# A nanobody against a KOW domain-containing protein

The target is a eukaryotic KOW domain-containing protein, and the sequence used may be just one domain of it.

Target sequence: MSSPLSKELREKHSVRAMPIRRDDEVTVVRGTYKGREGKVVQVYRKKWVIHIERVTREKVNGASAPIGIHPSNVVINKLKLDHSRQAVLDRKGKKESMQEVSPNNDLSLHDH

The binder is a nanobody of 112 residues. Numbering runs sequentially along each chain and follows no antibody scheme.

Starting nanobody: EVQLVESGGGLVQAGGSLRLSCVASGIDIKYGSTAWYRQPPGNERDWVATIIDDNTFYADSVKGRFTVSRDNAKNTLYLQMNSLEPEDTATYYCWDGRHRIWGQGTLVTVSS

This is the structural model for those sequences.
Amino acid sequence: MSSPLSKELREKHSVRAMPIRRDDEVTVVRGTYKGREGKVVQVYRKKWVIHIERVTREKVNGASAPIGIHPSNVVINKLKLDHSRQAVLDRKGKKESMQEVSPNNDLSLHDH
Amino acid sequence: EVQLVESGGGLVQAGGSLRLSCVASGIDIKYGSTAWYRQPPGNERDWVATIIDDNTFYADSVKGRFTVSRDNAKNTLYLQMNSLEPEDTATYYCWDGRHRIWGQGTLVTVSS
């Protein structure tokens, strides 16, 4: 259950998409709520939806109900990082950058 | 210091135009998700417009009249407001989603 990264994050990490997680910050880019942004508060893998902070509808009786958003309709603009997630970013970033072969024992430079 | 500073608000007659600016300092808004909100007198803060990467999104009440843009060299977000109506009277706030910060607001008053 993955979402595309923002342009900034793709450039920073050399990764195009990541599995969506609670506490990631996203912007809705498709559908009725496009343009809305917030923190992911719930991920429902069985239903293939997420709930985003402050993206709700008001029922006729005045109560708020969360809106289910499909992960393909959002862009991650801030990743929640921890050690395990950074390791995933590093692994995926190396795979995507391996198409640029460096033939020497260079301590480059590109984000390790 | 990290802040967003709005300017360009004022009194304008219905049918008129204003351009609001939001200058960021201490943070870079170049690629992130940034937005305009407004708070009419006595009401809650409402979403107006969002820009993320090269995509722009607008609330239905302002589509066709307002345009959001960003000048990355000046680290500045703009809101061009045309065909203003009295219902557009509000304090307008800049919001940065990556850092979850607000500007101080700039008051727009549209007189009939």
């Amino acid at each position: 259950m993955s979402s595309p990264l923002s342009k900034e994050l793709r450039e920073k990490h050399s990764v195009r998409a990541m599995p969506i997680r609670r506490d990631d910050e996203v912007t809705v880019v498709r559908g009725t709520y496009k343009g809305r942004e917030g923190k992911v508060v719930q991920v429902y893998r069985k239903k293939w939806v997420i709930h985003i902070e402050r993206v709700t509808r008001e029922k006729v009786n005045g109560a708020s109900a969360p809106i289910g958003i499909h992960p393909s309709n959002v862009v991650i603009n801030k990743l929640k990082l921890d050690h395990s997630r950074q390791a995933v970013l590093d692994r995926k970033g190396k795979k995507e950058s391996m198409q640029e072969v460096s033939p020497n024992n260079d301590l480059s430079l590109h984000d390790h | 210091e990290v802040q967003l500073v709005e300017s360009g608000g004022g009194l304008v007659q219905a049918g008129g135009s204003l351009r609001l600016s939001c200058v960021a300092s201490g943070i870079d808004i170049k690629y992130g998700s940034t937005a305009w909100y407004r708070q009419p007198p006595g009401n809650e803060r409402d979403w107006v417009a969002t820009i993320i990467d090269d995509n722009t999104f607008y609330a239905d009440s302002v589509k066709g009249r307002f345009t959001v843009s960003r000048d990355n060299a000046k680290n500045t977000l703009y809101l061009q407001m045309n065909s203003l109506e009295p219902e557009d009277t509000a304090t307008y706030y800049c919001w940065d989603g990556r850092h979850r910060i607000w500007g101080q607001g700039t008051l727009v008053t549209v007189s009939s």

The target's site lies mostly on strands, which contribute Glu25 to Val28, Gly35 to Lys39, Val75, Asn77 and Lys78. A helix adds Lys7 and Glu8, and loops add Ser6, Val29, Lys34 and Glu53.

All structures and binding changes here are computed, and none has been measured. Every mutation is made in the nanobody, and each design is compared with the best so far, called the working design. At first this is the starting nanobody, which has no reliably predicted position on the target.

1. In CDR3, p.Gly97Phe is predicted to weaken binding. An aromatic ring replaces the most flexible residue, but neither version docks with confidence, so contacts cannot explain the loss. The mutation is dropped.

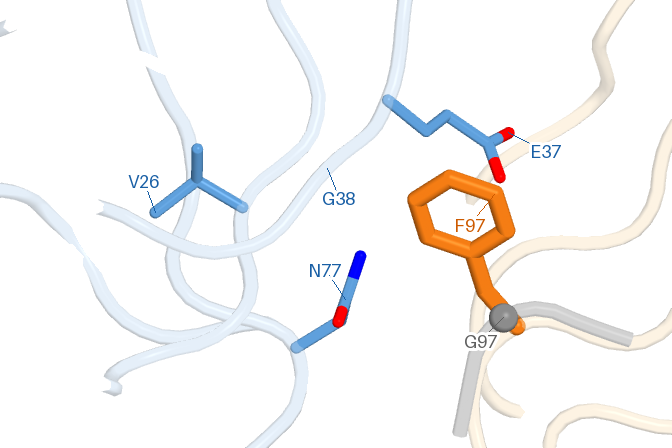
p.Gly97Phe with target Val26, Glu37, Gly38 and Asn77; in close-ups the old side chain is gray, the new one orange and target residues blue. The close-ups each come from a single predicted structure, whose polar contacts are dashed; the text goes by what most predictions agree on, which may be fewer bonds.

2. With p.Arg100Asn, also in CDR3, predicted affinity falls. A long cation gives way to a short, neutral amide. The pose is again uncertain before and after, leaving the cause open, and Arg100 stays.

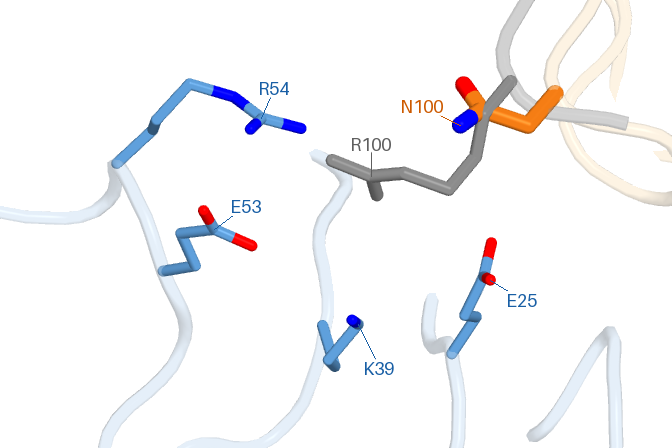
p.Arg100Asn with target Glu25, Lys39, Glu53 and Arg54.

3. The CDR3 mutation p.Arg98Asn is predicted to strengthen binding greatly. A defined pose emerges, in which Asn98 hydrogen-bonds to target Glu8 and Asn77 and rests against the latter. A compact amide that both donates and accepts hydrogen bonds plausibly suits these partners better than arginine. This becomes the working design.

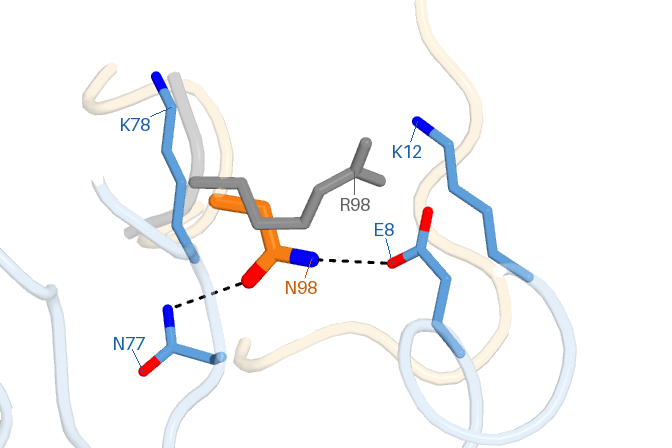
p.Arg98Asn with target Glu8, Lys12, Asn77 and Lys78.

4. Made alongside Asn98, p.Gly97Phe lowers predicted affinity sharply. Gly97 only grazes target Glu25, Glu37 and Asn77, and with phenylalanine the pose becomes unreliable. In this setting the loop may depend on glycine's small size or backbone freedom, and glycine is retained.

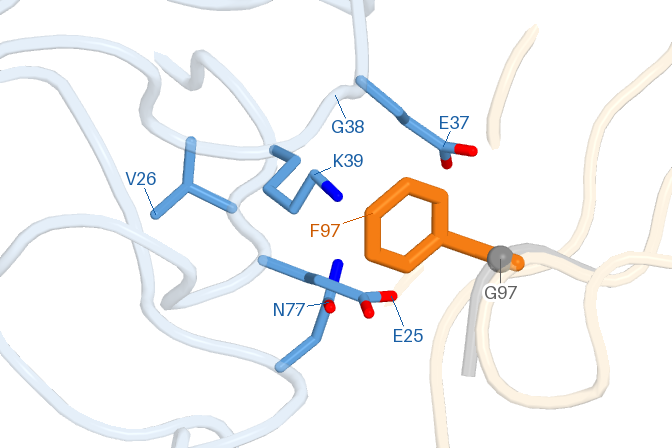
p.Gly97Phe with target Glu25, Glu37, Gly38 and Asn77.

5. In CDR1, p.Ser33Lys brings a large fall in predicted affinity. Ser33 hydrogen-bonds to target Thr27 and Glu37 and lies against Asn77, whereas the lysine design has no dependable pose. Although lysine complements Glu37 in charge, it is probably too long to replace a hydroxyl held so near the strands. Ser33 stays.

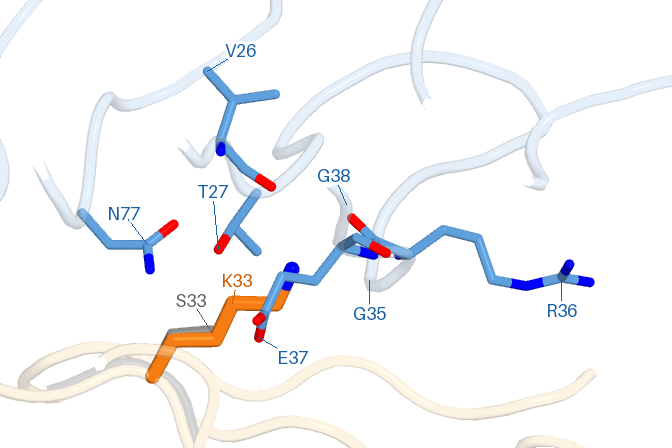
p.Ser33Lys, laid onto the earlier design's pose, with target Thr27, Glu37 and Asn77.

6. Together, the CDR3 mutations p.Gly97Ala, p.Asn98Asp and p.Arg100Leu are predicted to weaken binding severely. In the working design, Asn98 bonds to target Glu8 and Asn77, while Arg100 forms salt bridges with target Glu25 and Glu53, despite the nearby positive Lys39 and Arg54. The variant cannot be placed reliably. Aspartate could repel Glu8 and leucine cannot pair with an acid, but the three effects are inseparable. None is kept.

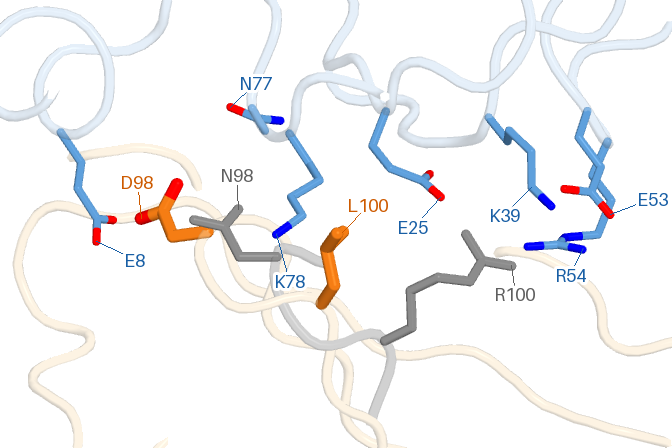
p.Arg100Leu and p.Asn98Asp with target Glu8, Glu25, Glu53 and Asn77.

7. Predicted affinity drops steeply with p.Gly97Asn. An amide could in principle bond to target Glu25, Glu37 or Asn77, which glycine skims, yet the defined pose disappears. Polarity alone evidently does not make a side chain acceptable here, and Gly97 remains.

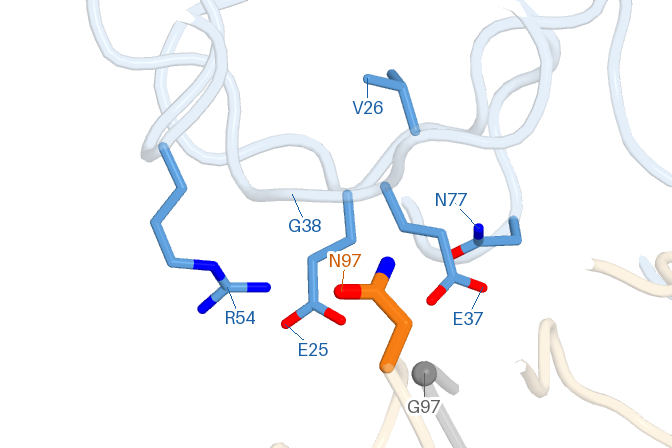
p.Gly97Asn with target Glu25, Glu37 and Asn77.

8. In CDR2, p.Ile52Leu is predicted to strengthen binding. Both isomers nestle against target Thr27 and Val75, so the contacts do not explain the gain. Moving the branch one carbon farther from the backbone may improve the fit to this small nonpolar patch. Leu52 joins Asn98 in the working design.

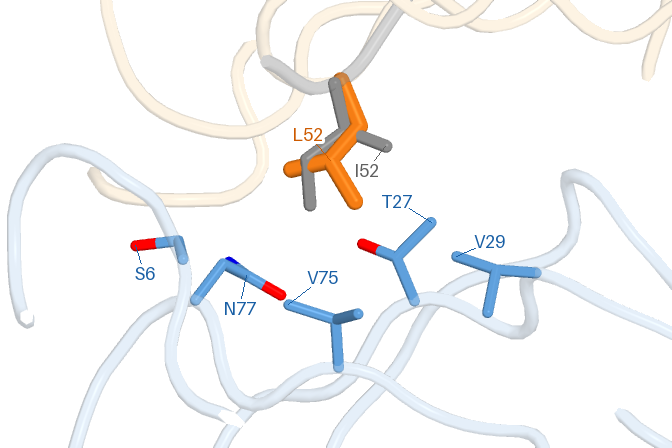
p.Ile52Leu with target Thr27, Val29, Val75 and Asn77.

9. With Leu52 present, p.Gly97Phe is predicted to weaken binding greatly. Glycine's light contacts with target Glu25, Glu37 and Asn77 give way to an uncertain pose. The CDR2 change is not enough to accommodate the ring, and the working design is unchanged.

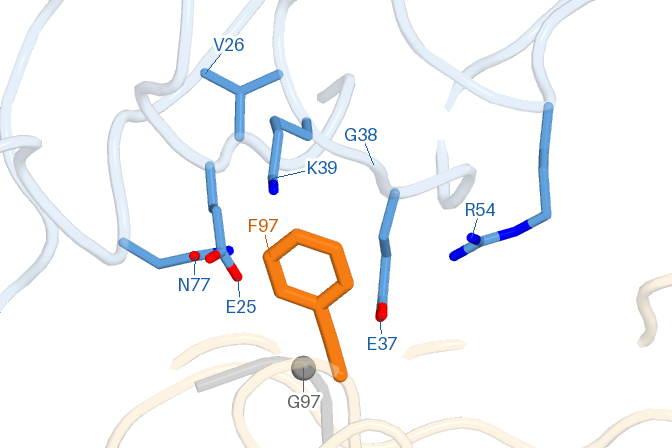
p.Gly97Phe with target Glu25, Glu37, Gly38 and Asn77.

10. The CDR1 mutation p.Tyr31Lys causes a large drop in predicted affinity. Tyr31 lies against Glu8 on the target's helix, while lysine merely brushes it and forms no salt bridge. The ring's broad surface seems to be worth more than an opposite charge, so Tyr31 is kept.

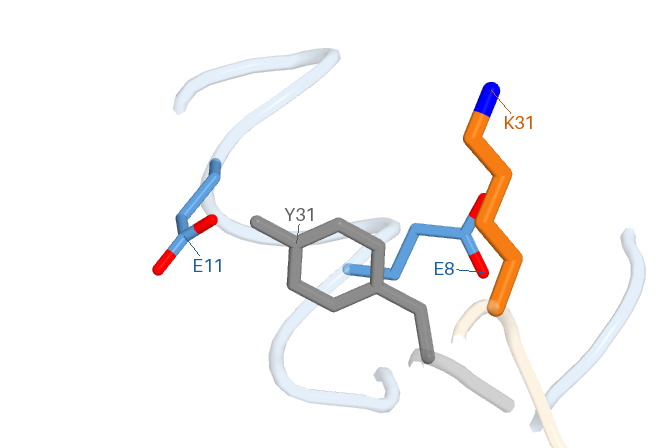
p.Tyr31Lys with target Glu8 and Glu11.

11. For p.Phe57Leu in CDR2, predicted affinity falls markedly. Phe57 covers target Val29, Lys34 and Gly35, and with leucine the nanobody has no settled position. Hydrophobicity alone appears insufficient: a flat ring can lie over a glycine backbone and a lysine's carbon chain as a branched group may not. Phe57 stays.

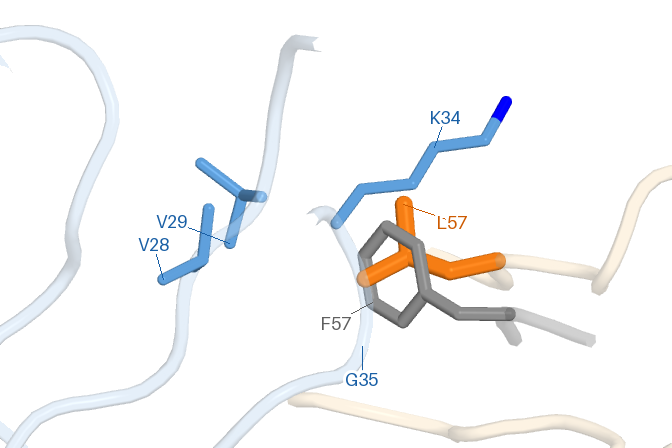
p.Phe57Leu with target Val29, Lys34 and Gly35.

12. Combining p.Tyr31His and p.Gly32Arg in CDR1 with p.Phe57Ile in CDR2 is predicted to weaken binding greatly. Tyr31 had leaned on target Glu8, Gly32 had grazed it, and Phe57 had covered Val29, Lys34 and Gly35. No trustworthy pose remains. The result agrees with designs 10 and 11 but singles out no mutation, and all three are dropped.

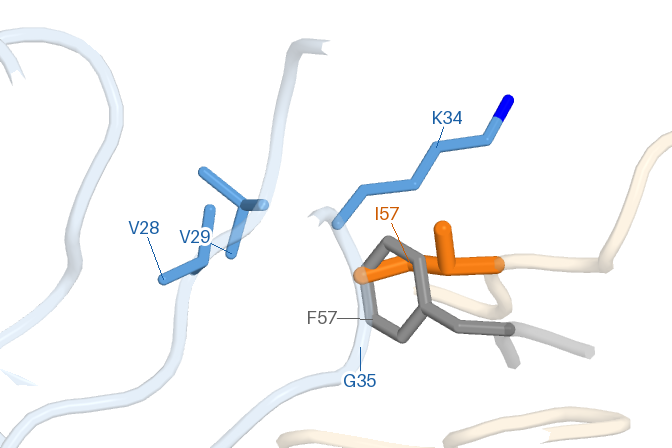
p.Phe57Ile with target Val29, Lys34 and Gly35.

13. Predicted affinity falls heavily with p.Ser33Tyr, p.Leu52Lys and p.Gly97Arg, one in each CDR. Ser33's hydrogen bond to target Thr27, Leu52's contact with Thr27 and Val75, and Gly97's light contacts all belong to a pose that is no longer supported. Added bulk or charge on a nonpolar patch could each contribute. The set is discarded.

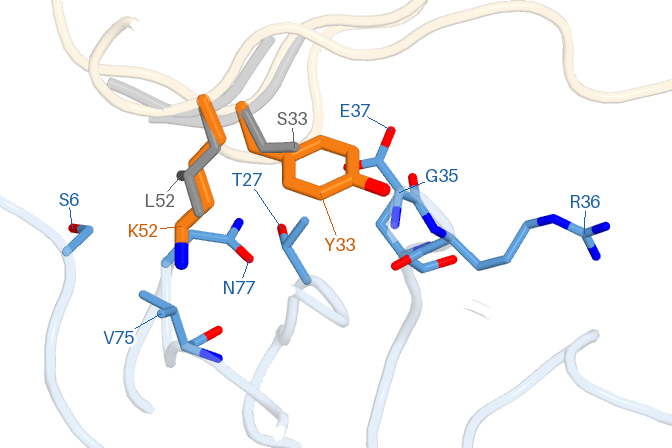
p.Ser33Tyr and p.Leu52Lys, laid onto the earlier design's pose, with target Thr27, Glu37, Val75 and Asn77.

14. The reversion p.Asn98Arg is predicted to weaken binding substantially. Asn98 hydrogen-bonds to target Glu8 and to Asn77, including its backbone, and its own backbone bonds to Lys78. Arginine lies against Glu8 and forms a salt bridge with it, but loses those bonds. Together with design 3, this suggests that the short-range network matters more than the ion pair. Asn98 remains.

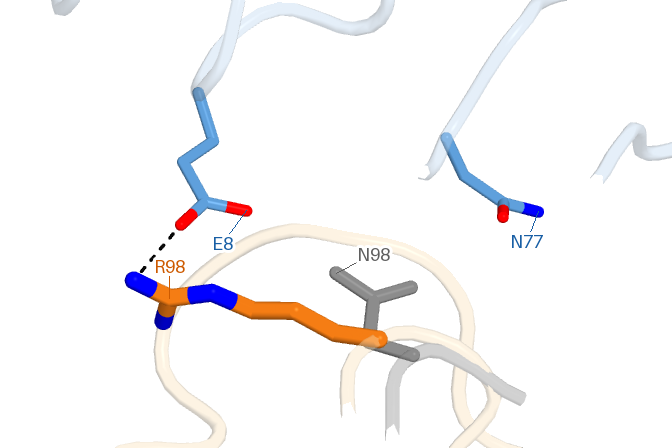
p.Asn98Arg with target Glu8 and Asn77.

15. With p.Ser33Arg comes a steep fall in predicted affinity. Serine bonds to target Thr27 and sits against Asn77, while the arginine design docks without confidence. As with lysine, a long cation seems unable to use this close-set position despite the acids nearby. Serine is retained.

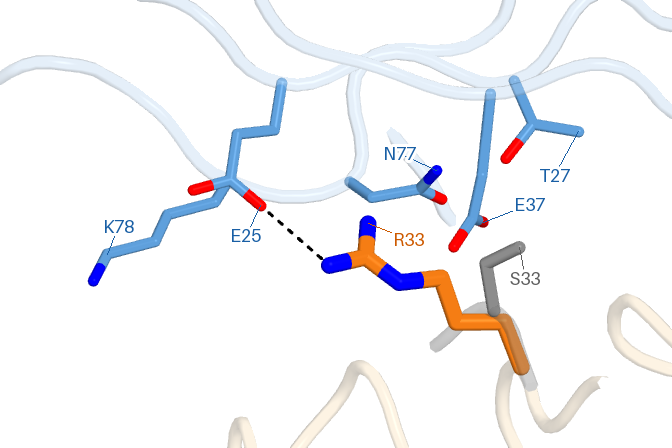
p.Ser33Arg with target Glu25, Thr27, Glu37 and Asn77.

16. The charge reversal p.Arg100Asp is predicted to weaken binding greatly. Arg100 rests on target Glu25 and pairs with both it and target Glu53; with aspartate the pose is unresolved. Aspartate would face these acids with like charge, which probably outweighs any relief of repulsion from target Arg54. Arg100 stays.

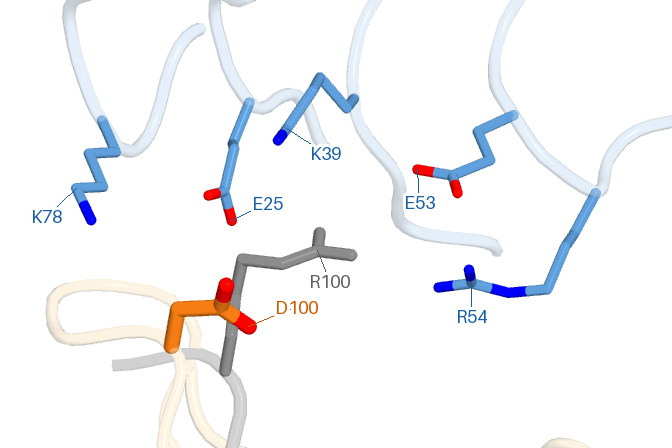
p.Arg100Asp with target Glu25, Glu53 and Arg54.

17. Made together, p.Thr34Phe in CDR1, p.Asp53Glu in CDR2 and p.Gly97Phe in CDR3 raise predicted affinity. Phe34 grazes target Glu37, where threonine had no steady contact. The nanobody's Glu53 keeps aspartate's contact and backbone hydrogen bond with target Lys7, and adds contact with Ser6 and a bond to the backbone of Glu8, despite their like charges. Phe97 lies across target Glu25, Glu37 and Gly38. Elsewhere, nanobody Thr50 gains contact with Glu37 and Asn98 a bond to Glu25, while Ser33 leaves Asn77, and Trp47 and Trp95 lose their bonds to the Gly35 backbone and Glu37, respectively. Since Phe97 alone lowers predicted affinity in design 9, one or both companions apparently change how it is accommodated. No single mutation earns the credit, and all three enter the working design.

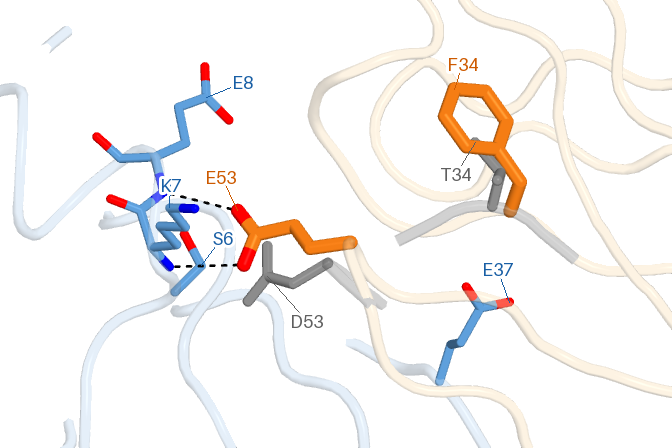
p.Asp53Glu and p.Thr34Phe with target Ser6, Lys7, Glu8 and Glu37.

18. The combination of p.Ser33Tyr with the CDR2 mutations p.Thr50His and p.Glu53Arg lowers predicted affinity sharply. Beforehand, Ser33 bonds to target Thr27 and Glu37, Thr50 bonds to the Gly35 backbone and touches Glu37, and the nanobody's Glu53 engages Ser6 to Glu8. Afterwards the pose is uncertain. Rings may crowd the two small hydroxyl sites, and arginine cannot accept backbone hydrogen bonds as glutamate can, but the causes are not separated. None is adopted.

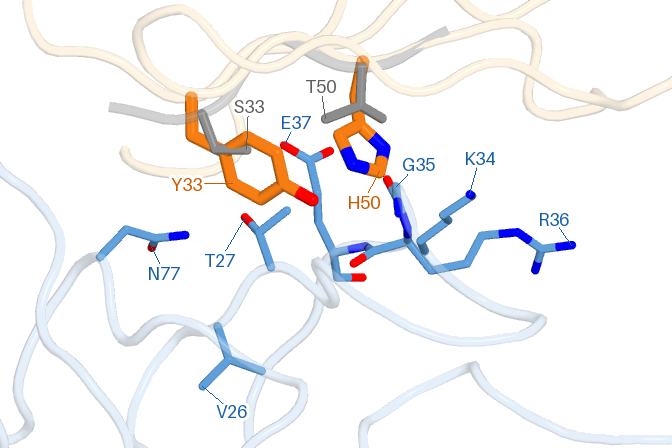
p.Ser33Tyr and p.Thr50His, laid onto the earlier design's pose, with target Thr27, Gly35 and Glu37.

19. Introducing p.Ser33Val, p.Asp54Phe and p.Phe57Asp is predicted to weaken binding severely. Valine lacks the hydroxyl that bonds to target Thr27 and Glu37, and aspartate lacks the ring that covers Val29, Lys34 and Gly35. Asp54, in CDR2, had no steady target contact. With no credible pose left, the loss cannot be apportioned, and the working design stands.

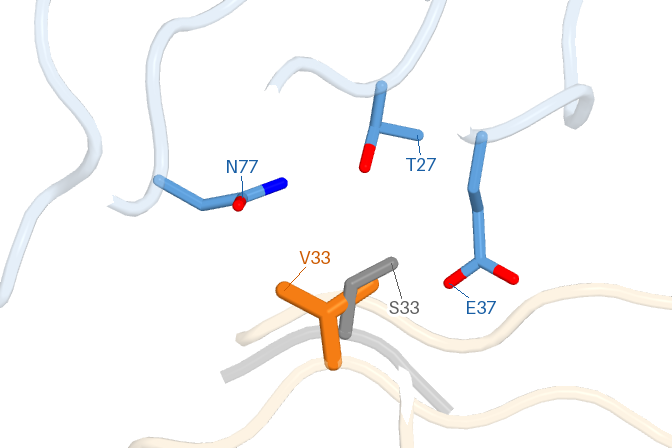
p.Ser33Val, laid onto the earlier design's pose, with target Thr27, Glu37 and Asn77.

The best design overall is design 17, which carries p.Thr34Phe, p.Ile52Leu, p.Asp53Glu, p.Gly97Phe and p.Arg98Asn. Its interface is modelled with confidence, and its predicted affinity is far above that of the start.

Final nanobody: EVQLVESGGGLVQAGGSLRLSCVASGIDIKYGSFAWYRQPPGNERDWVATILEDNTFYADSVKGRFTVSRDNAKNTLYLQMNSLEPEDTATYYCWDFNHRIWGQGTLVTVSS

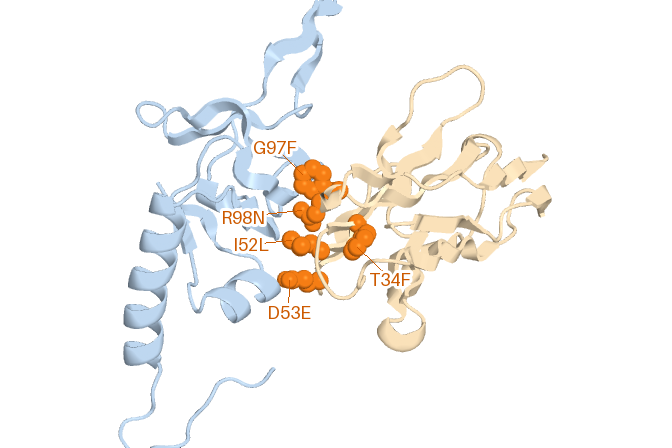
The whole final complex, with the target pale blue, the nanobody pale orange and the side chains that differ from the start as orange spheres.

Against this target, the predictions favor short polar side chains close to the strands: nanobody Asn98 bonding to target Glu25 and Asn77, Ser33 to Thr27 and Glu37, and Thr50 to the Gly35 backbone. Around these they favor broad or nonpolar surfaces, with Tyr31 on target Glu8, Leu52 on Thr27 and Val75, and Phe57 over Val29, Lys34 and Gly35. Framework Trp47 also lies on target Gly35 and Arg36, though it is never varied. Position 100 prefers arginine, paired with target Glu25. Phe97 is favored only in company with Phe34 and the nanobody's Glu53; without them, glycine does better.

The predictions disfavor long side chains at 33, loss of the ring at 31 or 57, and an acid at 100. They also warn against adding positive charge merely because a glutamate is near: at positions 31, 33 and 98, cations fare worse than neutral residues that appear to fit the surface more closely.